# Antibody variants against CheY from Treponema pallidum

The surface our antibody covers is a helix, the loop and strand that follow it, and the edge of another helix, where exposed leucines lie among charged side chains. It belongs to the chemotaxis protein CheY of Treponema pallidum.

Here is the target: MISKQDFPTINDRVPAGQKPNGAPYRVLVVDDSMFVSKQIGQILTSEGYEVADTAVDGVDGVEKYKAMSPGVDLVTMDITMPKMDGITALEKILEFDKNAKVVIISALGKEELVKKALLLGAKNYIVKPLDRKKVLERIASVLK

And here is the starting antibody Fv: VH: EVTLKESGPALVKPTQTLTLTCTFSGFSLSTDGVGVGWIRQPPGKALEWLANIDSDGSKHYNPSLKNRLTISKDTSKNQVVLTMTNMDPVDTATYYCARVTRIGNDVWGQGTMVTVSS VL: DIQMTQSPSSLSASVGDRVTITCLASEDEVIKLAWYQQKPGKAPKLLIYAANLLLSGVPSRFSGSGSGTDYTLTISSLQPEDFATYYCQQYEGPPLTFGGGTKVEIK

The two are predicted to dock like this:
């Protein structure tokens, strides 16, 4: 079975990662796992998103967000990371930019942390293991 | 413990203005991302959202009740007030206030029944 | 504005039955979707937020799912205390709209 995400055609659809003006949405990926960051990056680029940078912890993520602002359209933010966790990073990013669009990446069984993130202003969440369709749907809903 | 309680008249005549007060405790309207909303339910019918007021003072109204609703707050008194003009018998309902958060209406008042009748 | 079409409007079920209630959104990707339970004479009670997250203290037999325009509330094994009316609500933004409700009755 051929899916829209697997086999895009030029005339059937505009990639979800493309803005109305044709430029890609730019995403900062924050995760301490290189495997997860690479997986998210592959999913994103398959739909025309640009991975603006990756960050290995919350401190790195906050610094890179600030350095690239206003050039980041969306952040994917893992919760559990060394140095600074994703909840704290979310707070600091929102203090810097109240309009920041942050999607939380969560391990299974962490509903209370997801709830806390949503209450603080995260725009959406994704639960591991990463499913390409769900990742793209959750990110697209934030950018629409 | 978070609680909200609605107060106001049980009976209103057609064309009159309804004023309802929500008095709450256990949270503050000074907290970012928190607000109070009003929802009504005619007897035996569905819930209908009326209005929200947020901690930053932003107000939103049900457009189908355009120009009939006004919402305001007094953060120091932990009160939110809703007024609804030109009441009609079809407006007979139980009126609820509820806390508004980024996860929805997580705590509701008990509701107050308002009957509109001549 | 996002409209929510809820179905069925009522259903009869026995204790132990699997019950499924559906809400259809008029727009795609309504992630901020809540489910409420209301018993006669009582205020609604939040069960599920963000389409599929259970509020603390809600029994695990309740689950929410859905994507795009189609959202469901499932009760995997209906209990006597679950006979109530259920409402979905989108809270993406104003106007905040409720579904028409589903009354779950004893068969």

Every structure and outcome we discuss comes from computed models of the interface, and none is measured. Antibody residues carry H: for the heavy chain or L: for the light, and unprefixed residues are the target's. Numbering runs sequentially along each chain and follows no antibody scheme.

Mutant 1. We begin with L: valine 30 to glycine in CDR-L1 and L: asparagine 52 to aspartate in CDR-L2. The valine has no lasting contact, while the asparagine hydrogen-bonds to Tyr125. As a result of the pair, predicted affinity is gained over the start, and this becomes the current lead. L:Asp52 keeps the hydrogen bond and adds a salt bridge to Arg138, L:Gly30 grazes Ser141, and L:Ala50 loses its backbone bond to Tyr125. The salt bridge is a plausible cause, but we cannot separate the two substitutions.

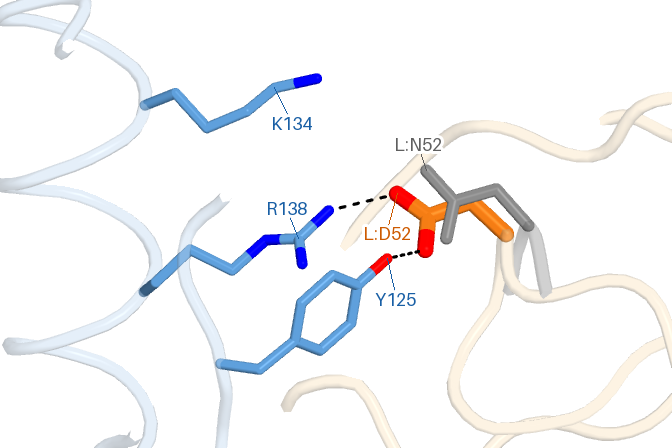
L: asparagine 52 to aspartate, with the old side chain gray, the new one orange, and target Tyr125, Lys134 and Arg138 blue. Throughout, dashed lines are the polar contacts of just the one model drawn; only those that persist from model to model count as bonds in the text.

Mutant 2. Next is L: lysine 32 to tyrosine, at a CDR-L1 position with no regular partner. We examine modelled binding, and the result is a loss relative to the current lead. The tyrosine only brushes Lys123, and H:Arg102 shifts its packing from Gly121 to Leu120. The ring seems to offer little in return for its bulk.

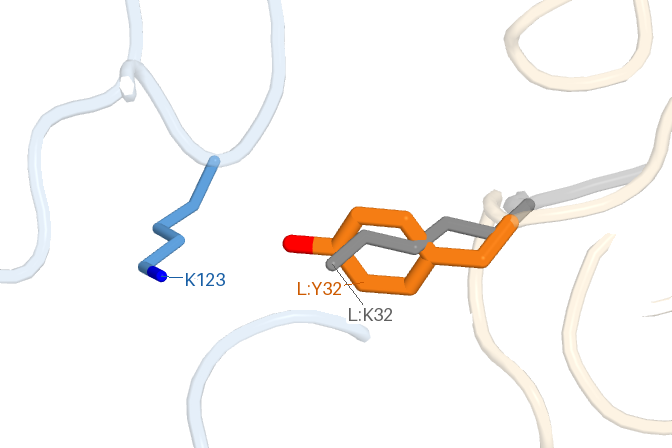
L: lysine 32 to tyrosine, beside target Lys123.

Mutant 3. In CDR-H3, H: isoleucine 103 to tryptophan replaces a side chain resting against Lys115 and Leu119. Adding it should, by prediction, make binding far weaker. The antibody can no longer be placed reliably, so we have no new contacts to trust. The indole may simply be too large for this spot.

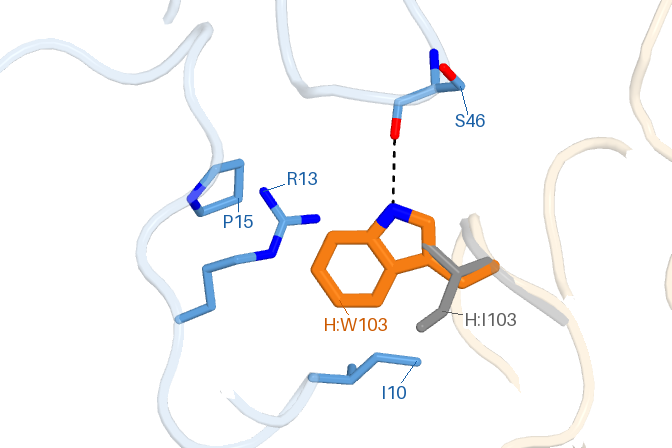
H: isoleucine 103 to tryptophan, with the old binder laid onto the new pose, and target Ile10, Arg13, Pro15 and Ser46.

Mutant 4. Now we pair H: arginine 102 to valine with L: aspartate 52 to glutamine. The CDR-H3 arginine hydrogen-bonds to the Leu119 backbone and lies against Leu119 and Gly121, while the aspartate holds Tyr125 and Arg138. With both in place, the binder is predicted to underperform the current lead badly. Its position on the target becomes uncertain. Valine lacks arginine's reach and glutamine lacks aspartate's charge, and either or both could be responsible.

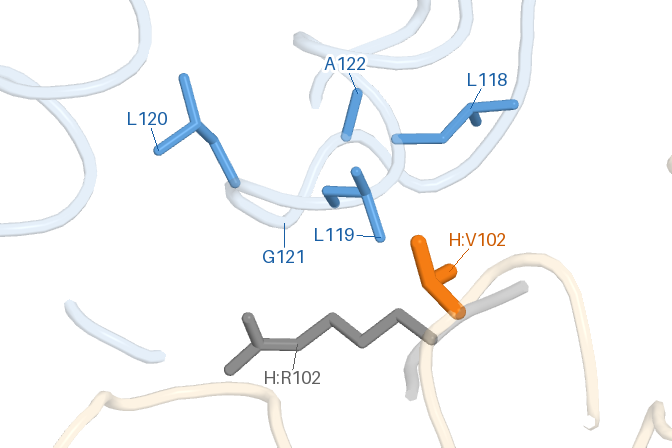
H: arginine 102 to valine, with target Leu118 through Ala122.

Mutant 5. Here H: isoleucine 103 to phenylalanine comes with L: alanine 50 to leucine. The isoleucine sits on Lys115 and Leu119, and the CDR-L2 alanine just reaches Leu118 and Tyr125. Against the current lead, the pair loses heavily on predicted binding. No dependable arrangement of the complex emerges. Both side chains grow, which suggests crowding, though we cannot say at which position.

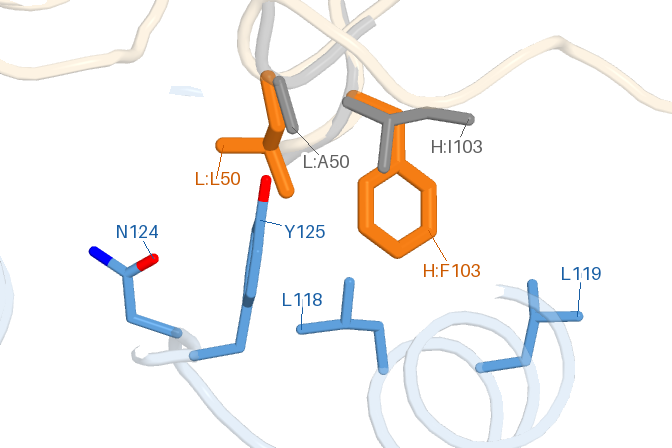
H: isoleucine 103 to phenylalanine and L: alanine 50 to leucine, with the old binder laid onto the new pose, and target Leu118, Leu119, Asn124 and Tyr125.

Mutant 6. A change is made in CDR-L2: L: leucine 55 to glutamate, where the leucine skims Lys115. The computed outcome is an improvement, and we carry it forward. L:Glu55 forms a salt bridge with Lys115, and neighbouring L:Ser56 gains a hydrogen bond to Glu112. A carboxylate presumably suits the lysine's charged tip better than a hydrocarbon does.

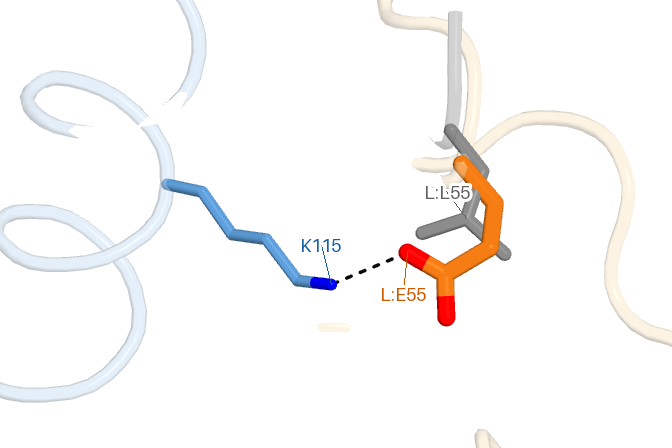
L: leucine 55 to glutamate, beside target Lys115.

Mutant 7. Consider H: aspartate 54 to tryptophan in CDR-H2, together with L: glutamate 29 to isoleucine in CDR-L1. Neither old residue has a stable contact in the current lead. Predicted affinity is neither gained nor lost, so we keep neither. The new side chains also fail to engage the target, which may explain the tie, although H:Ile103 slips off Lys115.

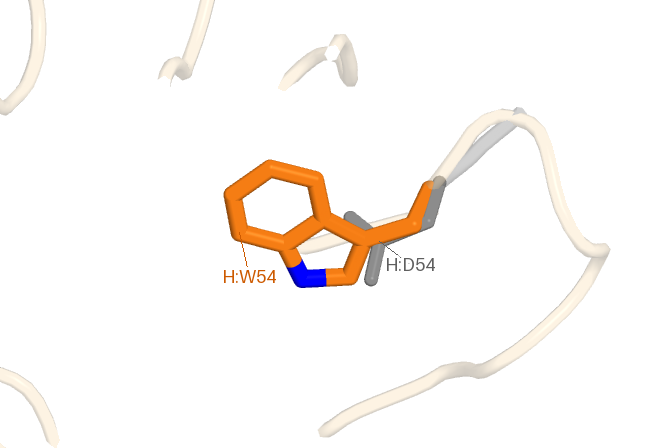
H: aspartate 54 to tryptophan, with no target residue close enough to draw.

Mutant 8. L: isoleucine 31 to histidine alters a CDR-L1 residue that leans on Asn124. When we examine modelled binding, we find parity, and the current lead stays. The histidine still meets Asn124 and bonds to the Lys123 backbone, while L:Asp52 gains a salt bridge to Lys134 and L:Ser67 a hydrogen bond to Glu137. But H:Thr101 leaves Leu119 and H:Ile103 leaves Lys115, so lost packing may cancel the polar gains.

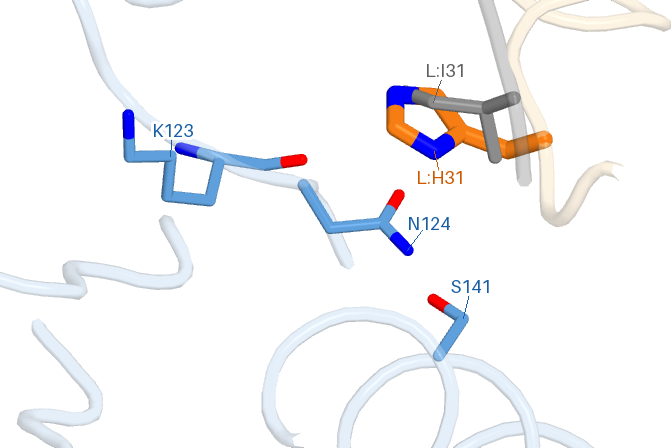
L: isoleucine 31 to histidine, with target Lys123, Asn124 and Ser141.

Mutant 9. We return to L: lysine 32 to tyrosine, now with L:Glu55 present and the lysine still unpartnered. Adding it is expected to make binding slightly weaker. The tyrosine hydrogen-bonds to the Lys123 backbone, and L:Asp28 and L:Glu92 pick up Lys144. Yet H:Thr101 loses Leu119 and H:Ile103 loses Lys115, which perhaps outweighs those additions.

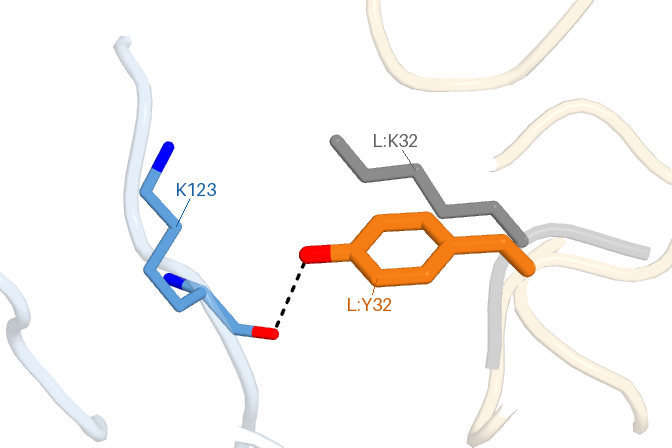
L: lysine 32 to tyrosine, with target Lys123.

Mutant 10. H: arginine 102 to serine replaces the residue that bonds to the Leu119 backbone and stretches across Leu119, Leu120 and Gly121. With serine in place, the modelled binder falls far below the current lead. The serine manages only a hydrogen bond to the Leu118 backbone. Covering the end of this helix apparently takes a long side chain.

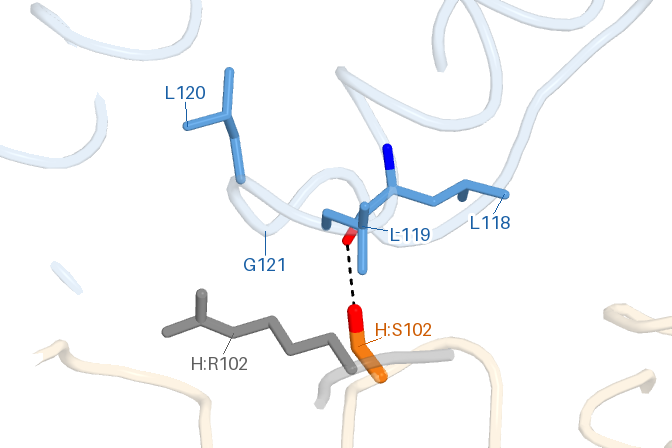
H: arginine 102 to serine, with target Leu118 through Gly121.

Mutant 11. Next door, H: threonine 101 to phenylalanine changes a residue nestled against Leu119. Against the current lead, it is predicted to lose by a wide margin. The ring still meets Leu119, and polar contacts appear elsewhere with Lys98, Tyr125 and Lys144. However, H:Arg102 loses its packing against Leu119 and H:Ile103 against Lys115, suggesting that the ring displaces its neighbours.

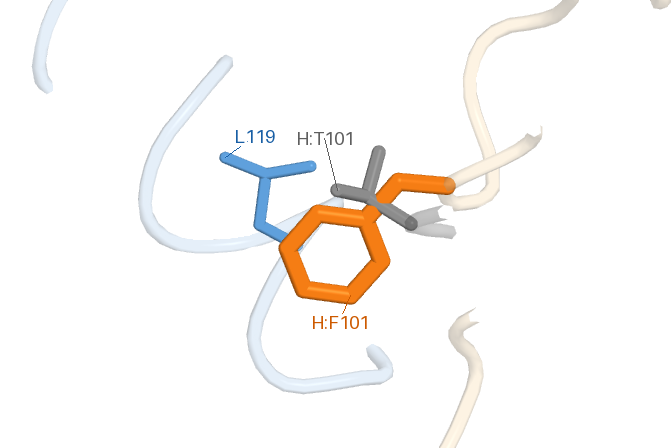
H: threonine 101 to phenylalanine, beside target Leu119.

Mutant 12. Now L: glutamate 29 to isoleucine is made alone, at a position with no consistent contact. The computed outcome is a slight improvement, and it joins the current lead. The isoleucine finds no partner either, so contacts do not explain the gain.

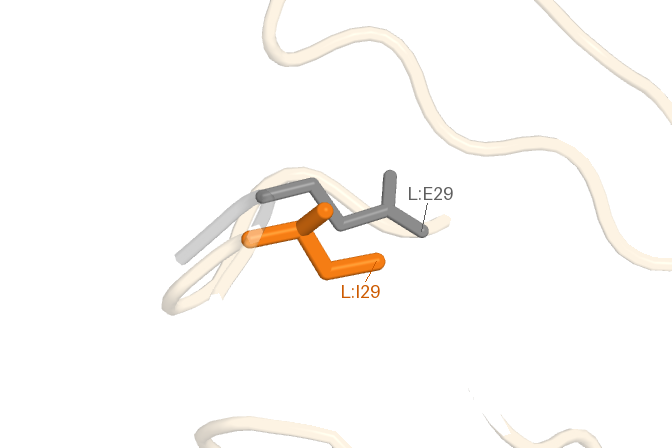
L: glutamate 29 to isoleucine, with no target residue within drawing range.

Mutant 13. In CDR-L3, L: leucine 96 to serine replaces a residue that does not engage the target. As a result, predicted affinity is essentially unchanged, and we keep the leucine. The serine is equally uninvolved, which probably accounts for the tie, though L:Asp28 now rests against Lys144.

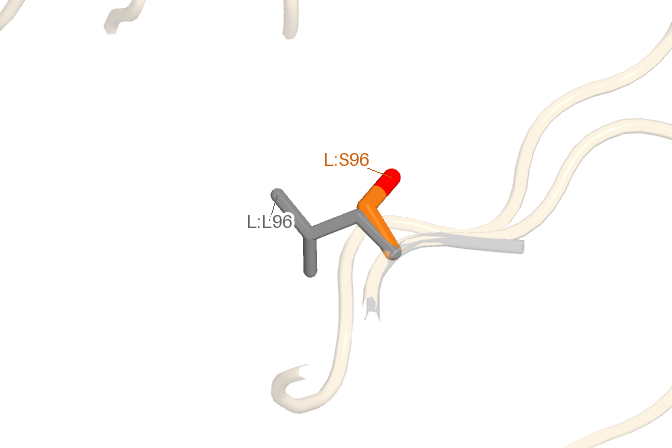
L: leucine 96 to serine, with no target residue near enough to show.

Mutant 14. H: serine 30 to threonine adds a methyl group at an unpartnered CDR-H1 position. Modelled binding comes out level with the current lead, which stays. The threonine makes no lasting contact, so its methyl presumably has nothing to act on. L:Asp28 again meets Lys144.

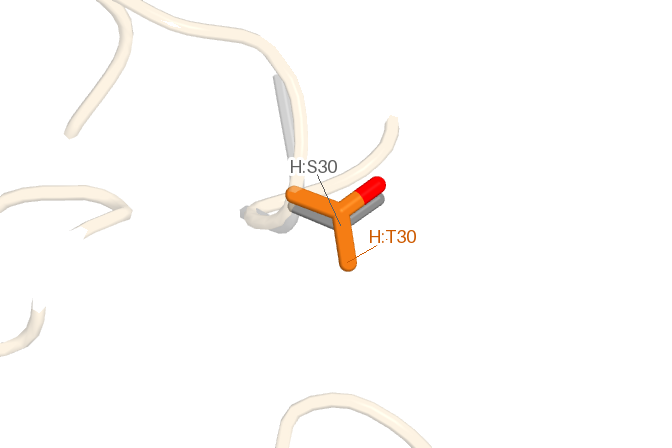
H: serine 30 to threonine, with no target residue close enough to draw.

Mutant 15. L: glutamate 55 to tyrosine replaces the salt-bridge partner of Lys115. Adding it is expected to make binding weaker. The tyrosine only grazes the lysine, and contact between L:Asp28 and Lys144 does not make up the difference. Since leucine and tyrosine both trail glutamate, charge is probably what matters here.

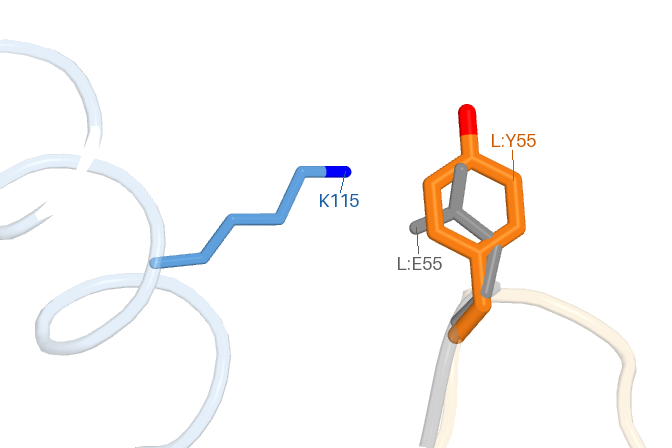
L: glutamate 55 to tyrosine, beside target Lys115.

Mutant 16. H: threonine 101 to valine swaps a hydroxyl for a methyl on a residue touching Leu119. With valine in place, the binder is predicted to match the current lead, so threonine stays. Valine keeps the Leu119 contact, H:Asp32 gains a salt bridge to Lys98, and L:Asp28 touches Lys144. Recalling phenylalanine, we can infer that compact shape matters more than the hydroxyl.

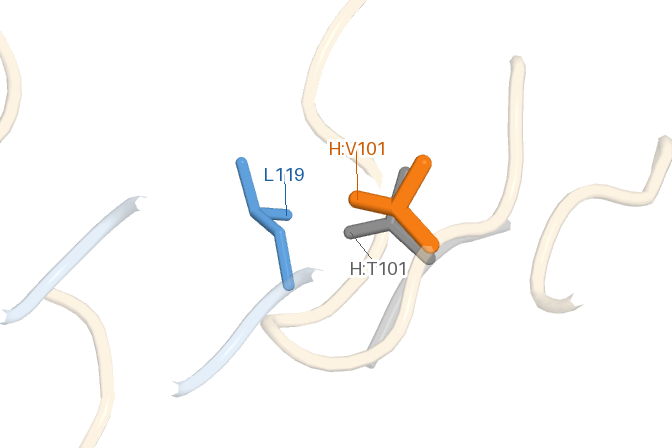
H: threonine 101 to valine, beside target Leu119.

The best design overall is therefore mutant 12, which carries L: glutamate 29 to isoleucine, L: valine 30 to glycine, L: asparagine 52 to aspartate and L: leucine 55 to glutamate. It is predicted to bind far better than the start, with a confidently modelled interface.

Here is its sequence: VH: EVTLKESGPALVKPTQTLTLTCTFSGFSLSTDGVGVGWIRQPPGKALEWLANIDSDGSKHYNPSLKNRLTISKDTSKNQVVLTMTNMDPVDTATYYCARVTRIGNDVWGQGTMVTVSS VL: DIQMTQSPSSLSASVGDRVTITCLASEDIGIKLAWYQQKPGKAPKLLIYAADLLESGVPSRFSGSGSGTDYTLTISSLQPEDFATYYCQQYEGPPLTFGGGTKVEIK

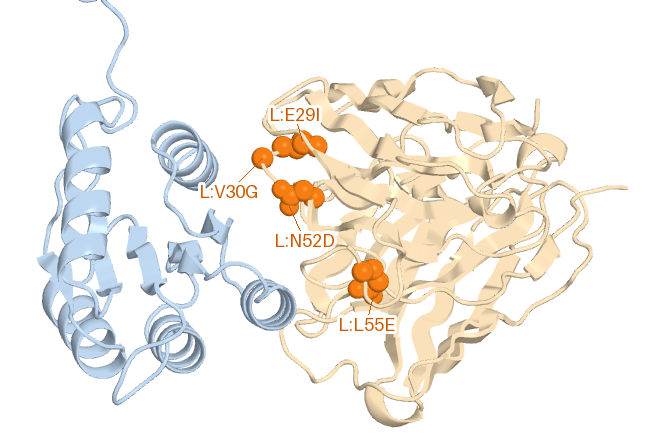
The whole final complex, with the target pale blue, the binder pale orange, and side chains that differ from the start as orange spheres.

So what does this target want? Around Leu119, the predictions favor a closely fitted CDR-H3: compact threonine or valine at H:101, a long arginine at H:102 bonding to the target backbone, and isoleucine at H:103. L:Tyr49 continues the packing over Lys115 and Leu118, while L:Ile31 and L:Leu53 cover the strand at Asn124 and Tyr125.

The predictions also favor acidic side chains facing the basic ones, with L:Glu55 at Lys115 and, though never tested alone, L:Asp52 at Arg138. They disfavor aromatic bulk at H:101 and H:103, shortening H:Arg102, losing the charge at L:55, and tyrosine at L:32. In these models, extra polar contacts at the rim bring no net benefit when CDR-H3 gives up its packing.